Interviewer: The target is an Hpt domain protein from Gammaproteobacteria: MSHIDTQLLQQYIDMLGLAGIEESVRAFHNVIPDYMEALETNLLAKDSGGFRKQAHKIKGACRSIGFKRLATEMEYFEKAPWSWPEVTQKVASWDSKYQEDRALLDTWLQQAGNG

The starting antibody Fv, numbered sequentially along each chain, is: VH: QVQLQQSGPGLVKPSGTLSLTCAVSGASISIMTFDSWVRQSPGRGLEWIGGILHIFFTAYSPSLKSRVTMSVDQPKNQFSLHLTSVTAADTAVYYCARLEGGNEYWGQGTLVTVSS VL: DIQLTQSPSSLSVSVGDRVTITCRASQAISKYLAWYQQKPGKAPKLLLYALDKLASGVPSRFSGSGSGTDFTLTISSLQPEDFATYYCQHQDGGSFFGGGTKVEIK

Predicted complex (target, then binder):
């Protein structure tokens, strides 16, 4: 149910400082559109191997900054016996999930900086 | 069970490039990792060289920034340090370190001597 | 650049003594200050992080305090295994170590 791994993020903030974590989150937001475009290219080409490899890459990126729900969906794209109609629907709705979880993370980071 | 094993040459010629690799072993399904290099010499104590928080954020020591790069080889679970244009002042013990799952793990250290 | 100056650079003490080591920053820094212990021939070992949080397995005789530019590591009652060199570190995006404080047997 948790979208964001805040316990792990807090441990990393405590050990590495907030500024480094904020830069990492900013870097993620800057590259994720290109990563998703590559995923969509594989989807349009019906390239299952390429699609699964790109999903693996996005999964790693999501896990690295605590996007648990988004990482779980990418693991499904990477490993599950899905169909093309199914993943087309999920990819089409991905941006709304991303924007929701981004807002949660951004809000949480602002509060962590005040603590 | 995470273990860091360092490798790389212990002798480097002046003006050459110091290159070290840190191989990480032990089954870990970490969500976040921070990989870093630190060096230590008798005259300067501990000196942070740089770190990578996953592959998205890299920071280097301001004094070394123009000569240092770090890289990650994710398939091999390895990260590397390259320091160019070395002089005798770069002679030190070099350590790699990884923060993973809230725990900090260190390599064994590698003495690198810069000498003709 | 932030510089961290530790004092004293060395001290001679006896088992059971209260030991205080200071770390002064050249400008105000955040609470993300750590302390490391290092014994000869070994990698540094994290003692404290985020000012006053004990790393896993570190005895409670180690404590940290401070703010702004002045930070302190305290060992309430020195034990034989505590003879070592201690370093402060600030990490908040970039990182800097202090010059170290060697704690020696008297």
């Amino acid at each position: 149910m948790s979208h964001i791994d805040t316990q792990l993020l807090q441990q990393y903030i405590d050990m590495l400082g907030l500024a480094g974590i904020e830069e990492s989150v900013r870097a993620f937001h800057n590259v994720i559109p290109d990563y998703m475009e590559a995923l969509e290219t594989n989807l349009l080409a019906k390239d299952s191997g390429g699609f699964r490899k790109q999903a693996h890459k996005i999964k790693g990126a999501c896990r690295s900054i605590g996007f648990k729900r988004l990482a779980t969906e990418m693991e499904y794209f990477e490993k599950a016996p899905w169909s093309w109609p199914e993943v087309t629907q999920k990819v089409a709705s991905w941006d709304s999930k991303y924007q929701e979880d981004r807002a949660l993370l951004d809000t949480w980071l602002q509060q962590a900086g005040n603590g | 069970q995470v273990q860091l094993q360092q490798s790389g040459p212990g002798l480097v010629k002046p003006s050459g490039t110091l290159s070290l690799t840190c191989a990480v072993s032990g089954a870990s399904i970490s969500i976040m990792t921070f990989d870093s290099w630190v060096r230590q010499s008798p005259g300067r104590g501990l000196e942070w060289i740089g770190g990578i928080l996953h592959i998205f954020f890299t920071a280097y020591s301001p004094s070394l920034k123009s000569r240092v790069t770090m890289s990650v080889d994710q398939p091999k679970n390895q990260f590397s340090l390259h320091l160019t244009s070395v002089t005798a002042a770069d002679t030190a013990v070099y350590y790699c370190a990884r923060l993973e799952g809230g725990n900090e793990y260190w390599g064994q250290g590698t003495l690198v001597t810069v000498s003709s | 650049d932030i510089q961290l100056t530790q004092s004293p650079s060395s001290l001679s003490v006896s088992v059971g003594d209260r030991v205080t080591i200071t770390c002064r920053a050249s400008q105000a820094i955040s609470k993300y200050l750590a302390w490391y212990q290092q014994k000869p021939g070994k990698a540094p070992k994290l003692l404290l992080y985020a000012l006053d949080k004990l790393a896993s397995g570190v005895p409670s005789r180690f404590s940290g305090s401070g703010s702004g530019t002045d930070f302190t590591l305290t060992i309430s009652s020195l034990q034989p295994e505590d003879f070592a060199t201690y370093y402060c570190q600030h990490q908040d995006g970039g990182s800097f170590f202090g010059g170290g404080t060697k704690v020696e047997i008297k």

Designer: None of these binders has been made or assayed, so all structures and binding effects are predictions.

Interviewer: What does light-chain D92P do?

Designer: Predicted affinity decreases sharply. Asp92, in CDR-L3, sits against target Gly17 and hydrogen-bonds to the backbone of Leu18 and Ala19. With proline, no reliable binding arrangement emerges. An aspartate can accept hydrogen bonds from exposed amides at the start of a helix, whereas proline's ring cannot and may also distort the loop.

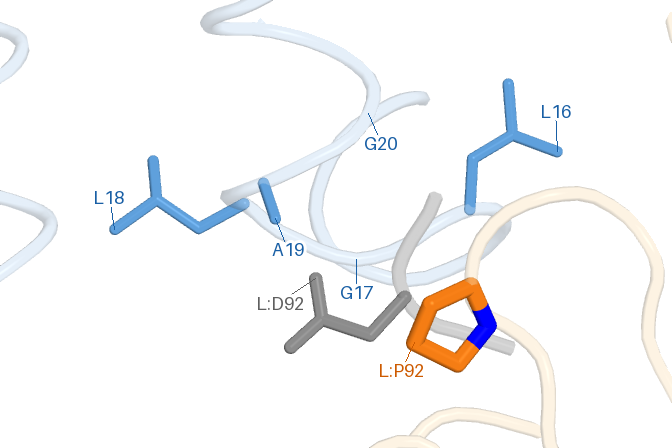
Light-chain D92P beside target Gly17, Leu18 and Ala19, with the old side chain gray, the new one orange and target residues blue. Each close-up shows one of several predicted models, with close polar atoms joined by dashes; only those that persist from model to model count as bonds in the text.

Interviewer: And heavy-chain F57Y?

Designer: It is expected to be a stronger binder and becomes the incumbent. In CDR-H2, Phe57 lies against target Gly20, Glu23 and Ser24, and tyrosine keeps the last two. Neighboring heavy-chain Phe56 trades target Tyr35 for Ala27. A hydroxyl plausibly suits this polar patch better than a bare ring.

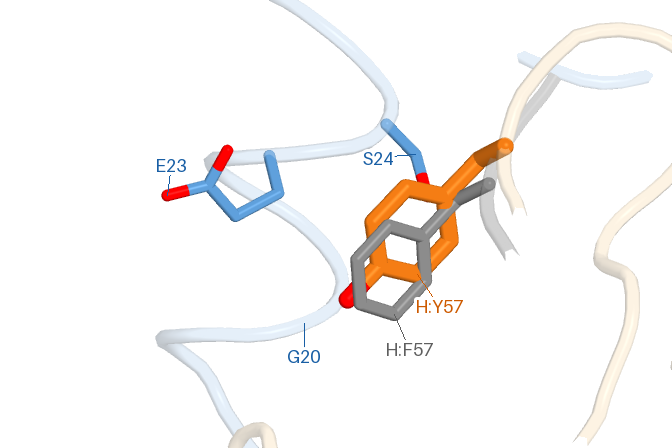
Heavy-chain F57Y with target Gly20, Glu23 and Ser24.

Interviewer: How does light-chain Y32I compare?

Designer: It is inferior by the score. Tyr32, in CDR-L1, covers target Ile13, Asp14, Gly17 and Leu18. Isoleucine reaches only Asp14 and Gly17, and light-chain Lys53 loses its contact with Asp14. A broad ring seems to span this helix end better than a short, branched side chain.

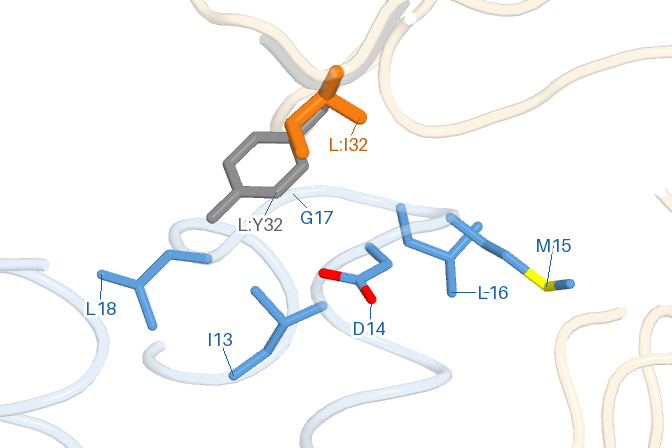
Light-chain Y32I with target residues Ile13 through Leu18.

Interviewer: What about heavy-chain M32P?

Designer: This change is predicted to boost binding, so it stays. Met32, in CDR-H1, contacts target Leu8, Tyr12 and Ser64. Proline exchanges the packing on Tyr12 for Arg63 while preserving the backbone hydrogen bond to Tyr12. Heavy-chain Leu53 and Ile55 also pick up target Ser64 and Lys57, respectively. The rigid ring may hold the loop in a favorable shape.

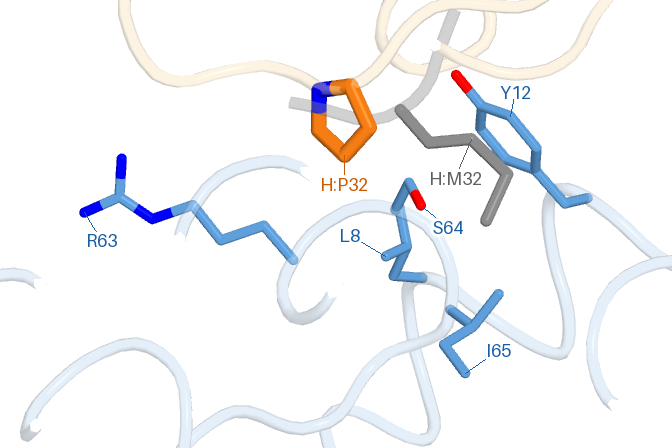
Heavy-chain M32P among target Leu8, Tyr12, Arg63 and Ser64.

Interviewer: Does light-chain Y49F make a difference?

Designer: Predicted affinity is essentially unchanged, and the incumbent stands. Either ring at this framework position rests on target Asp14 and Met15, suggesting that the hydroxyl contributes little.

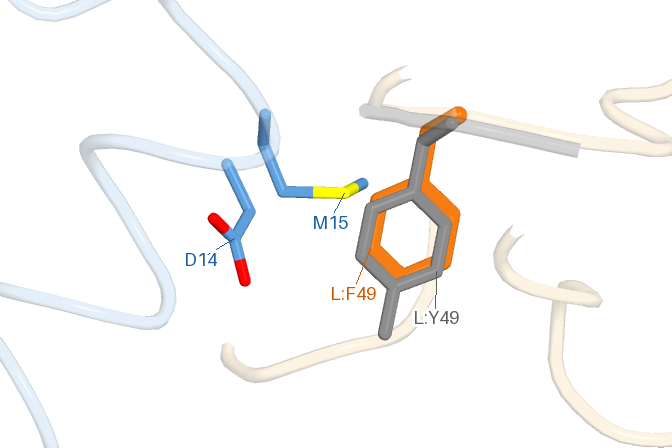
Light-chain Y49F next to target Asp14 and Met15.

Interviewer: What happens with light-chain G93L?

Designer: The predicted effect is negative. Gly93, in CDR-L3, only grazes target Leu16, Ala19, Gly20 and Glu23. Leucine settles against Gly20, and light-chain Gln91 gains hydrogen bonds to the backbone of target Asp14 and Met15. However, heavy-chain Leu53 loses target Ser64, and Phe56 loses Ile65. The added bulk may nudge the antibody at the heavy chain's expense.

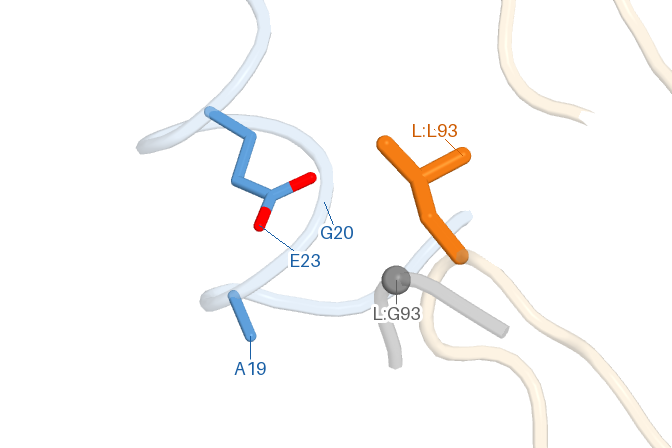
Light-chain G93L near target Ala19, Gly20 and Glu23.

Interviewer: How does heavy-chain G102T fare?

Designer: Predicted affinity increases, making this the incumbent. Gly102, in CDR-H3, offers a backbone hydrogen bond to target Gln11. Threonine instead packs against Gln11 and Met15, while light-chain Asp92 loses some packing on target Ala19. A small side chain with both a methyl and a hydroxyl probably fills this partly greasy, partly polar spot well.

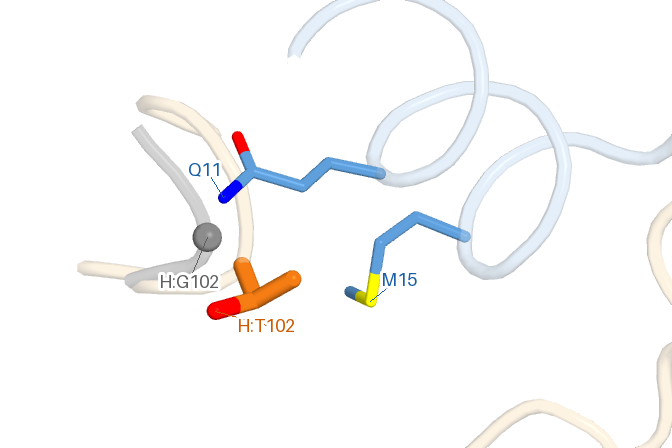
Heavy-chain G102T with target Gln11 and Met15.

Interviewer: What comes of heavy-chain F34N+T102W together with light-chain K31T?

Designer: That mutant is expected to be a much weaker binder. Asn34 still meets target Leu16, Trp102 still meets Gln11 and Met15, and neither residue at light-chain 31 makes steady contact. But the antibody shifts: heavy-chain Leu53 gains target Leu16, while Pro32 loses Leu8 and His54 loses Gly60 and Ala61. Tryptophan's bulk or asparagine's polarity beside leucine could be responsible; their effects can't be separated.

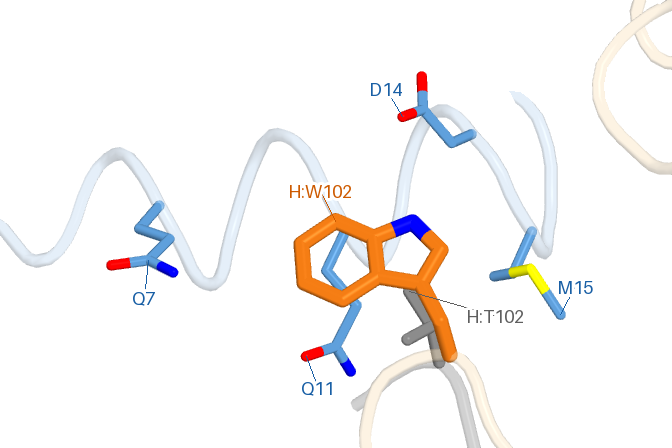
Heavy-chain T102W with target Gln7, Gln11, Asp14 and Met15.

Interviewer: And heavy-chain T33S+G101Y with light-chain Y32R?

Designer: The combination is predicted to diminish binding greatly. In the incumbent, heavy-chain Thr33 brushes target Tyr12, the Gly101 backbone hydrogen-bonds to it, and light-chain Tyr32 covers the Ile13 to Leu18 patch. The mutant has no dependable modelled complex. Losing that ring is a plausible cause, given the isoleucine result, but no single change can be blamed.

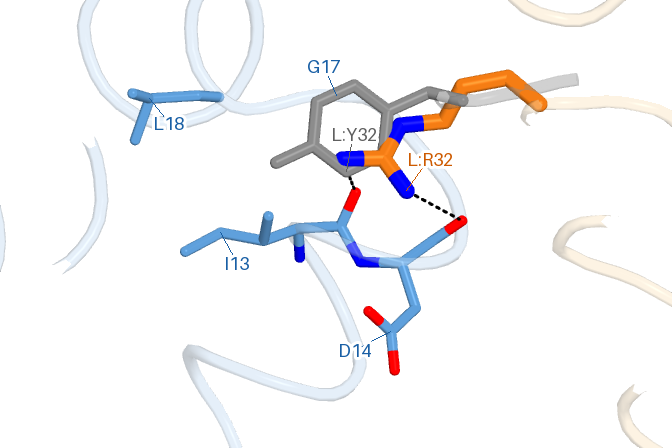
Light-chain Y32R beside target Ile13, Asp14, Gly17 and Leu18.

Interviewer: Where does heavy-chain F56D with light-chain Y32K+D92W land?

Designer: It is far inferior by the score, and its placement on the target is uncertain. Phe56 normally nestles among target Ala27, Phe28, Val31, Ala61, Ser64 and Ile65, a largely hydrophobic pocket where a charge should be costly to bury. The mutant also gives up the Tyr32 ring and Asp92's hydrogen bonds, so all three changes may contribute.

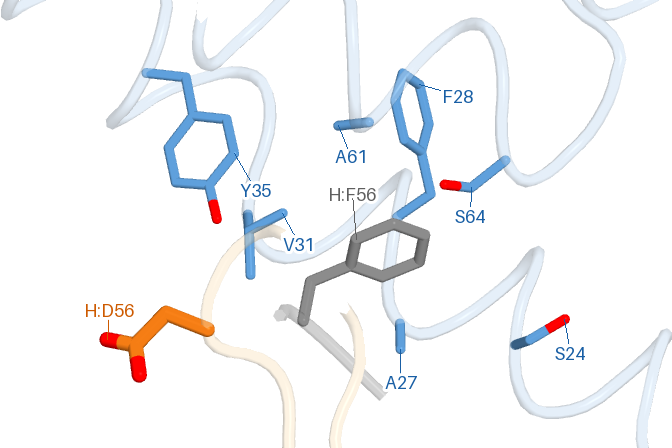
Heavy-chain F56D near target Phe28, Val31 and Ala61, with the mutant overlaid on the incumbent's pose.

Interviewer: What does heavy-chain L53F bring?

Designer: The predicted effect is neutral, so leucine remains. This CDR-H2 residue touches target Ser64, and phenylalanine adds Tyr12 and Ser24. There appears to be room for a ring, though the contacts don't explain why it earns nothing.

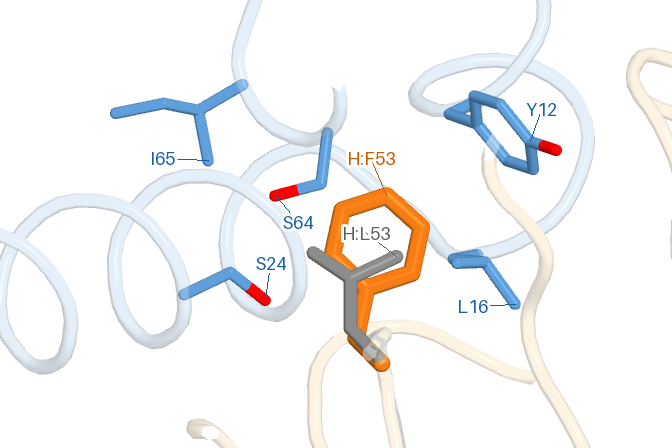
Heavy-chain L53F with target Tyr12, Ser24 and Ser64.

Interviewer: And heavy-chain T33S alone?

Designer: It is about level by the score and isn't kept. Where threonine only skims target Tyr12, Ser33 forms a backbone hydrogen bond to it, but heavy-chain Gly101 loses its own. One bond apparently substitutes for the other. This also makes T33S an unlikely sole cause of the earlier triple mutant's decline.

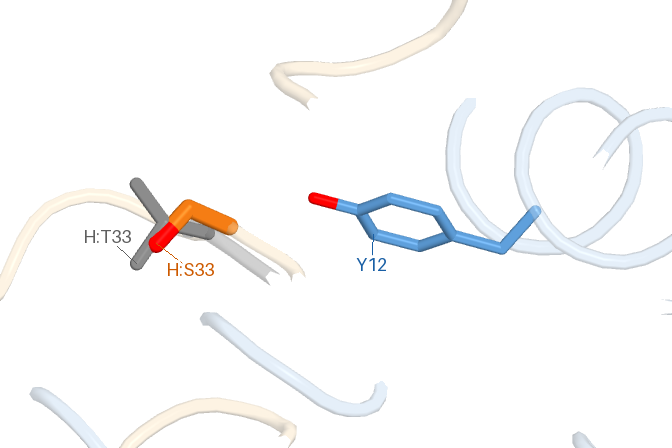
Heavy-chain T33S beside target Tyr12.

Interviewer: How about heavy-chain F34Y+H54G+I55D?

Designer: This is expected to be a stronger binder, and all three changes carry forward. Tyr34, in CDR-H1, rests on target Leu16 as phenylalanine does. In CDR-H2, His54 contacts target Gly60, Ala61 and Ser64 and hydrogen-bonds to the Ala61 backbone, whereas glycine scarcely reaches Ser64. Ile55 leans on target Lys57, while aspartate only brushes Tyr35. These thinner contacts don't explain the gain. Glycine might relax the loop, but no change is isolated.

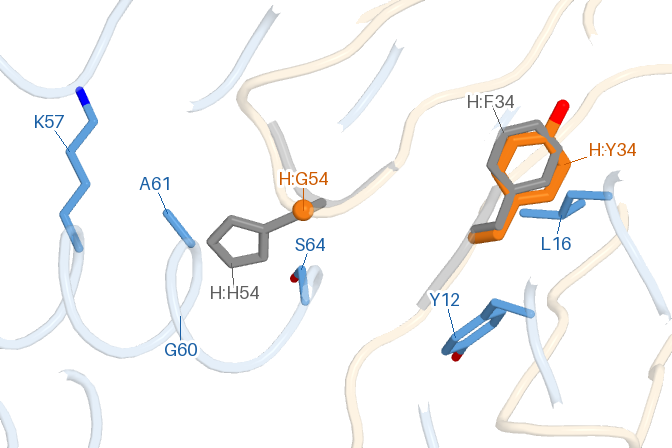
Heavy-chain H54G and F34Y with target Tyr12, Leu16, Lys57, Gly60, Ala61 and Ser64.

Interviewer: What is the effect of heavy-chain G101L?

Designer: Predicted affinity holds roughly steady, so glycine stays. Leucine retains this CDR-H3 position's backbone hydrogen bond to target Tyr12 and adds packing against Leu8, Gln11 and Tyr12. The site seems to tolerate a side chain without rewarding this one.

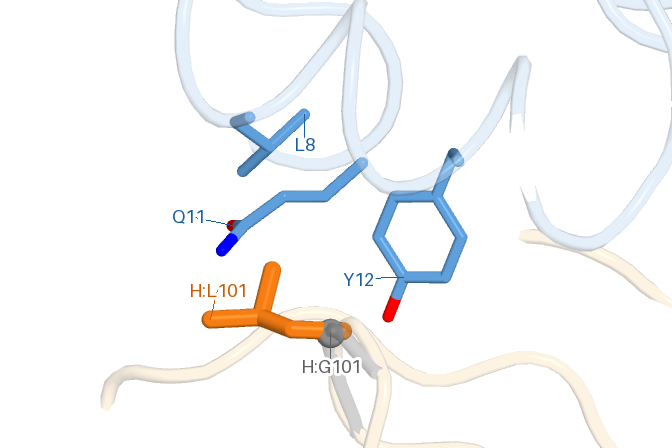
Heavy-chain G101L with target Leu8, Gln11 and Tyr12.

Interviewer: And heavy-chain Y34V+G54F+Y57R?

Designer: The predicted effect is strongly negative. Valine loses Tyr34's contact with target Leu16 and just grazes Tyr12, against which Phe54 now packs. In the incumbent, Tyr57 hydrogen-bonds to target Glu23 and lies along Glu23, Ser24 and Ala27; arginine packs and hydrogen-bonds only with Ser24. Heavy-chain Phe56 also loses target Ile65. Removing two well-placed rings probably hurts, though Phe54 may share the blame.

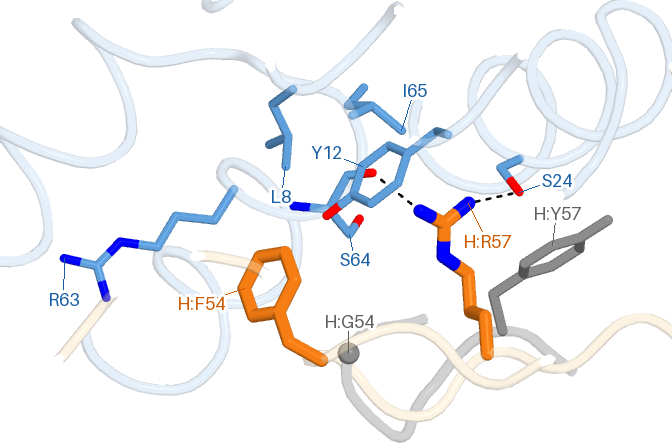
Heavy-chain Y57R and G54F near target Tyr12, Ser24 and Ser64, with the incumbent overlaid on the mutant's pose.

Interviewer: Which design comes out on top?

Designer: The one carrying heavy-chain M32P+F34Y+H54G+I55D+F57Y+G102T, with the light chain unchanged. It is expected to be a far stronger binder than the start, and its interface is modelled with confidence.

Its sequence is: VH: QVQLQQSGPGLVKPSGTLSLTCAVSGASISIPTYDSWVRQSPGRGLEWIGGILGDFYTAYSPSLKSRVTMSVDQPKNQFSLHLTSVTAADTAVYYCARLEGTNEYWGQGTLVTVSS VL: DIQLTQSPSSLSVSVGDRVTITCRASQAISKYLAWYQQKPGKAPKLLLYALDKLASGVPSRFSGSGSGTDFTLTISSLQPEDFATYYCQHQDGGSFFGGGTKVEIK

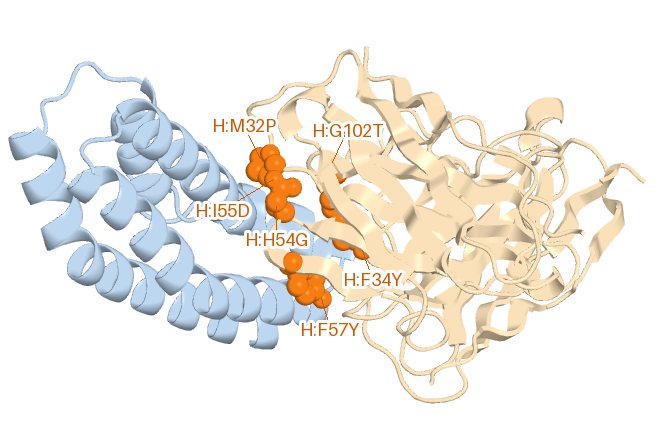
The final complex, with the target pale blue, the binder pale orange and side chains that differ from the start as orange spheres.

Interviewer: So what does this target want from a binder?

Designer: On the heavy chain, the predictions favor an aromatic Phe56 in the pocket around target Phe28, Val31 and Ile65, and Tyr57 offering a ring and a hydrogen bond at Glu23. The target's Leu8 to Leu16 stretch takes rigid Pro32, a ring at 34, hydrophobic Leu99 and compact Thr102, with backbone hydrogen bonds to Tyr12.

On the light chain, they favor broad Tyr32 over target Ile13 to Leu18 and Asp92 accepting hydrogen bonds from the Leu18 and Ala19 backbone. Either tyrosine or phenylalanine serves at 49, and Lys53 forms a salt bridge with target Asp14.

They argue against proline at light-chain 92, isoleucine at 32 and leucine at 93. Less certainly, since the changes come in groups, they disfavor charge at heavy-chain 56 and removing the rings at 34 and 57. Extra contact alone, as at heavy-chain 53 and 101, brings no predicted gain.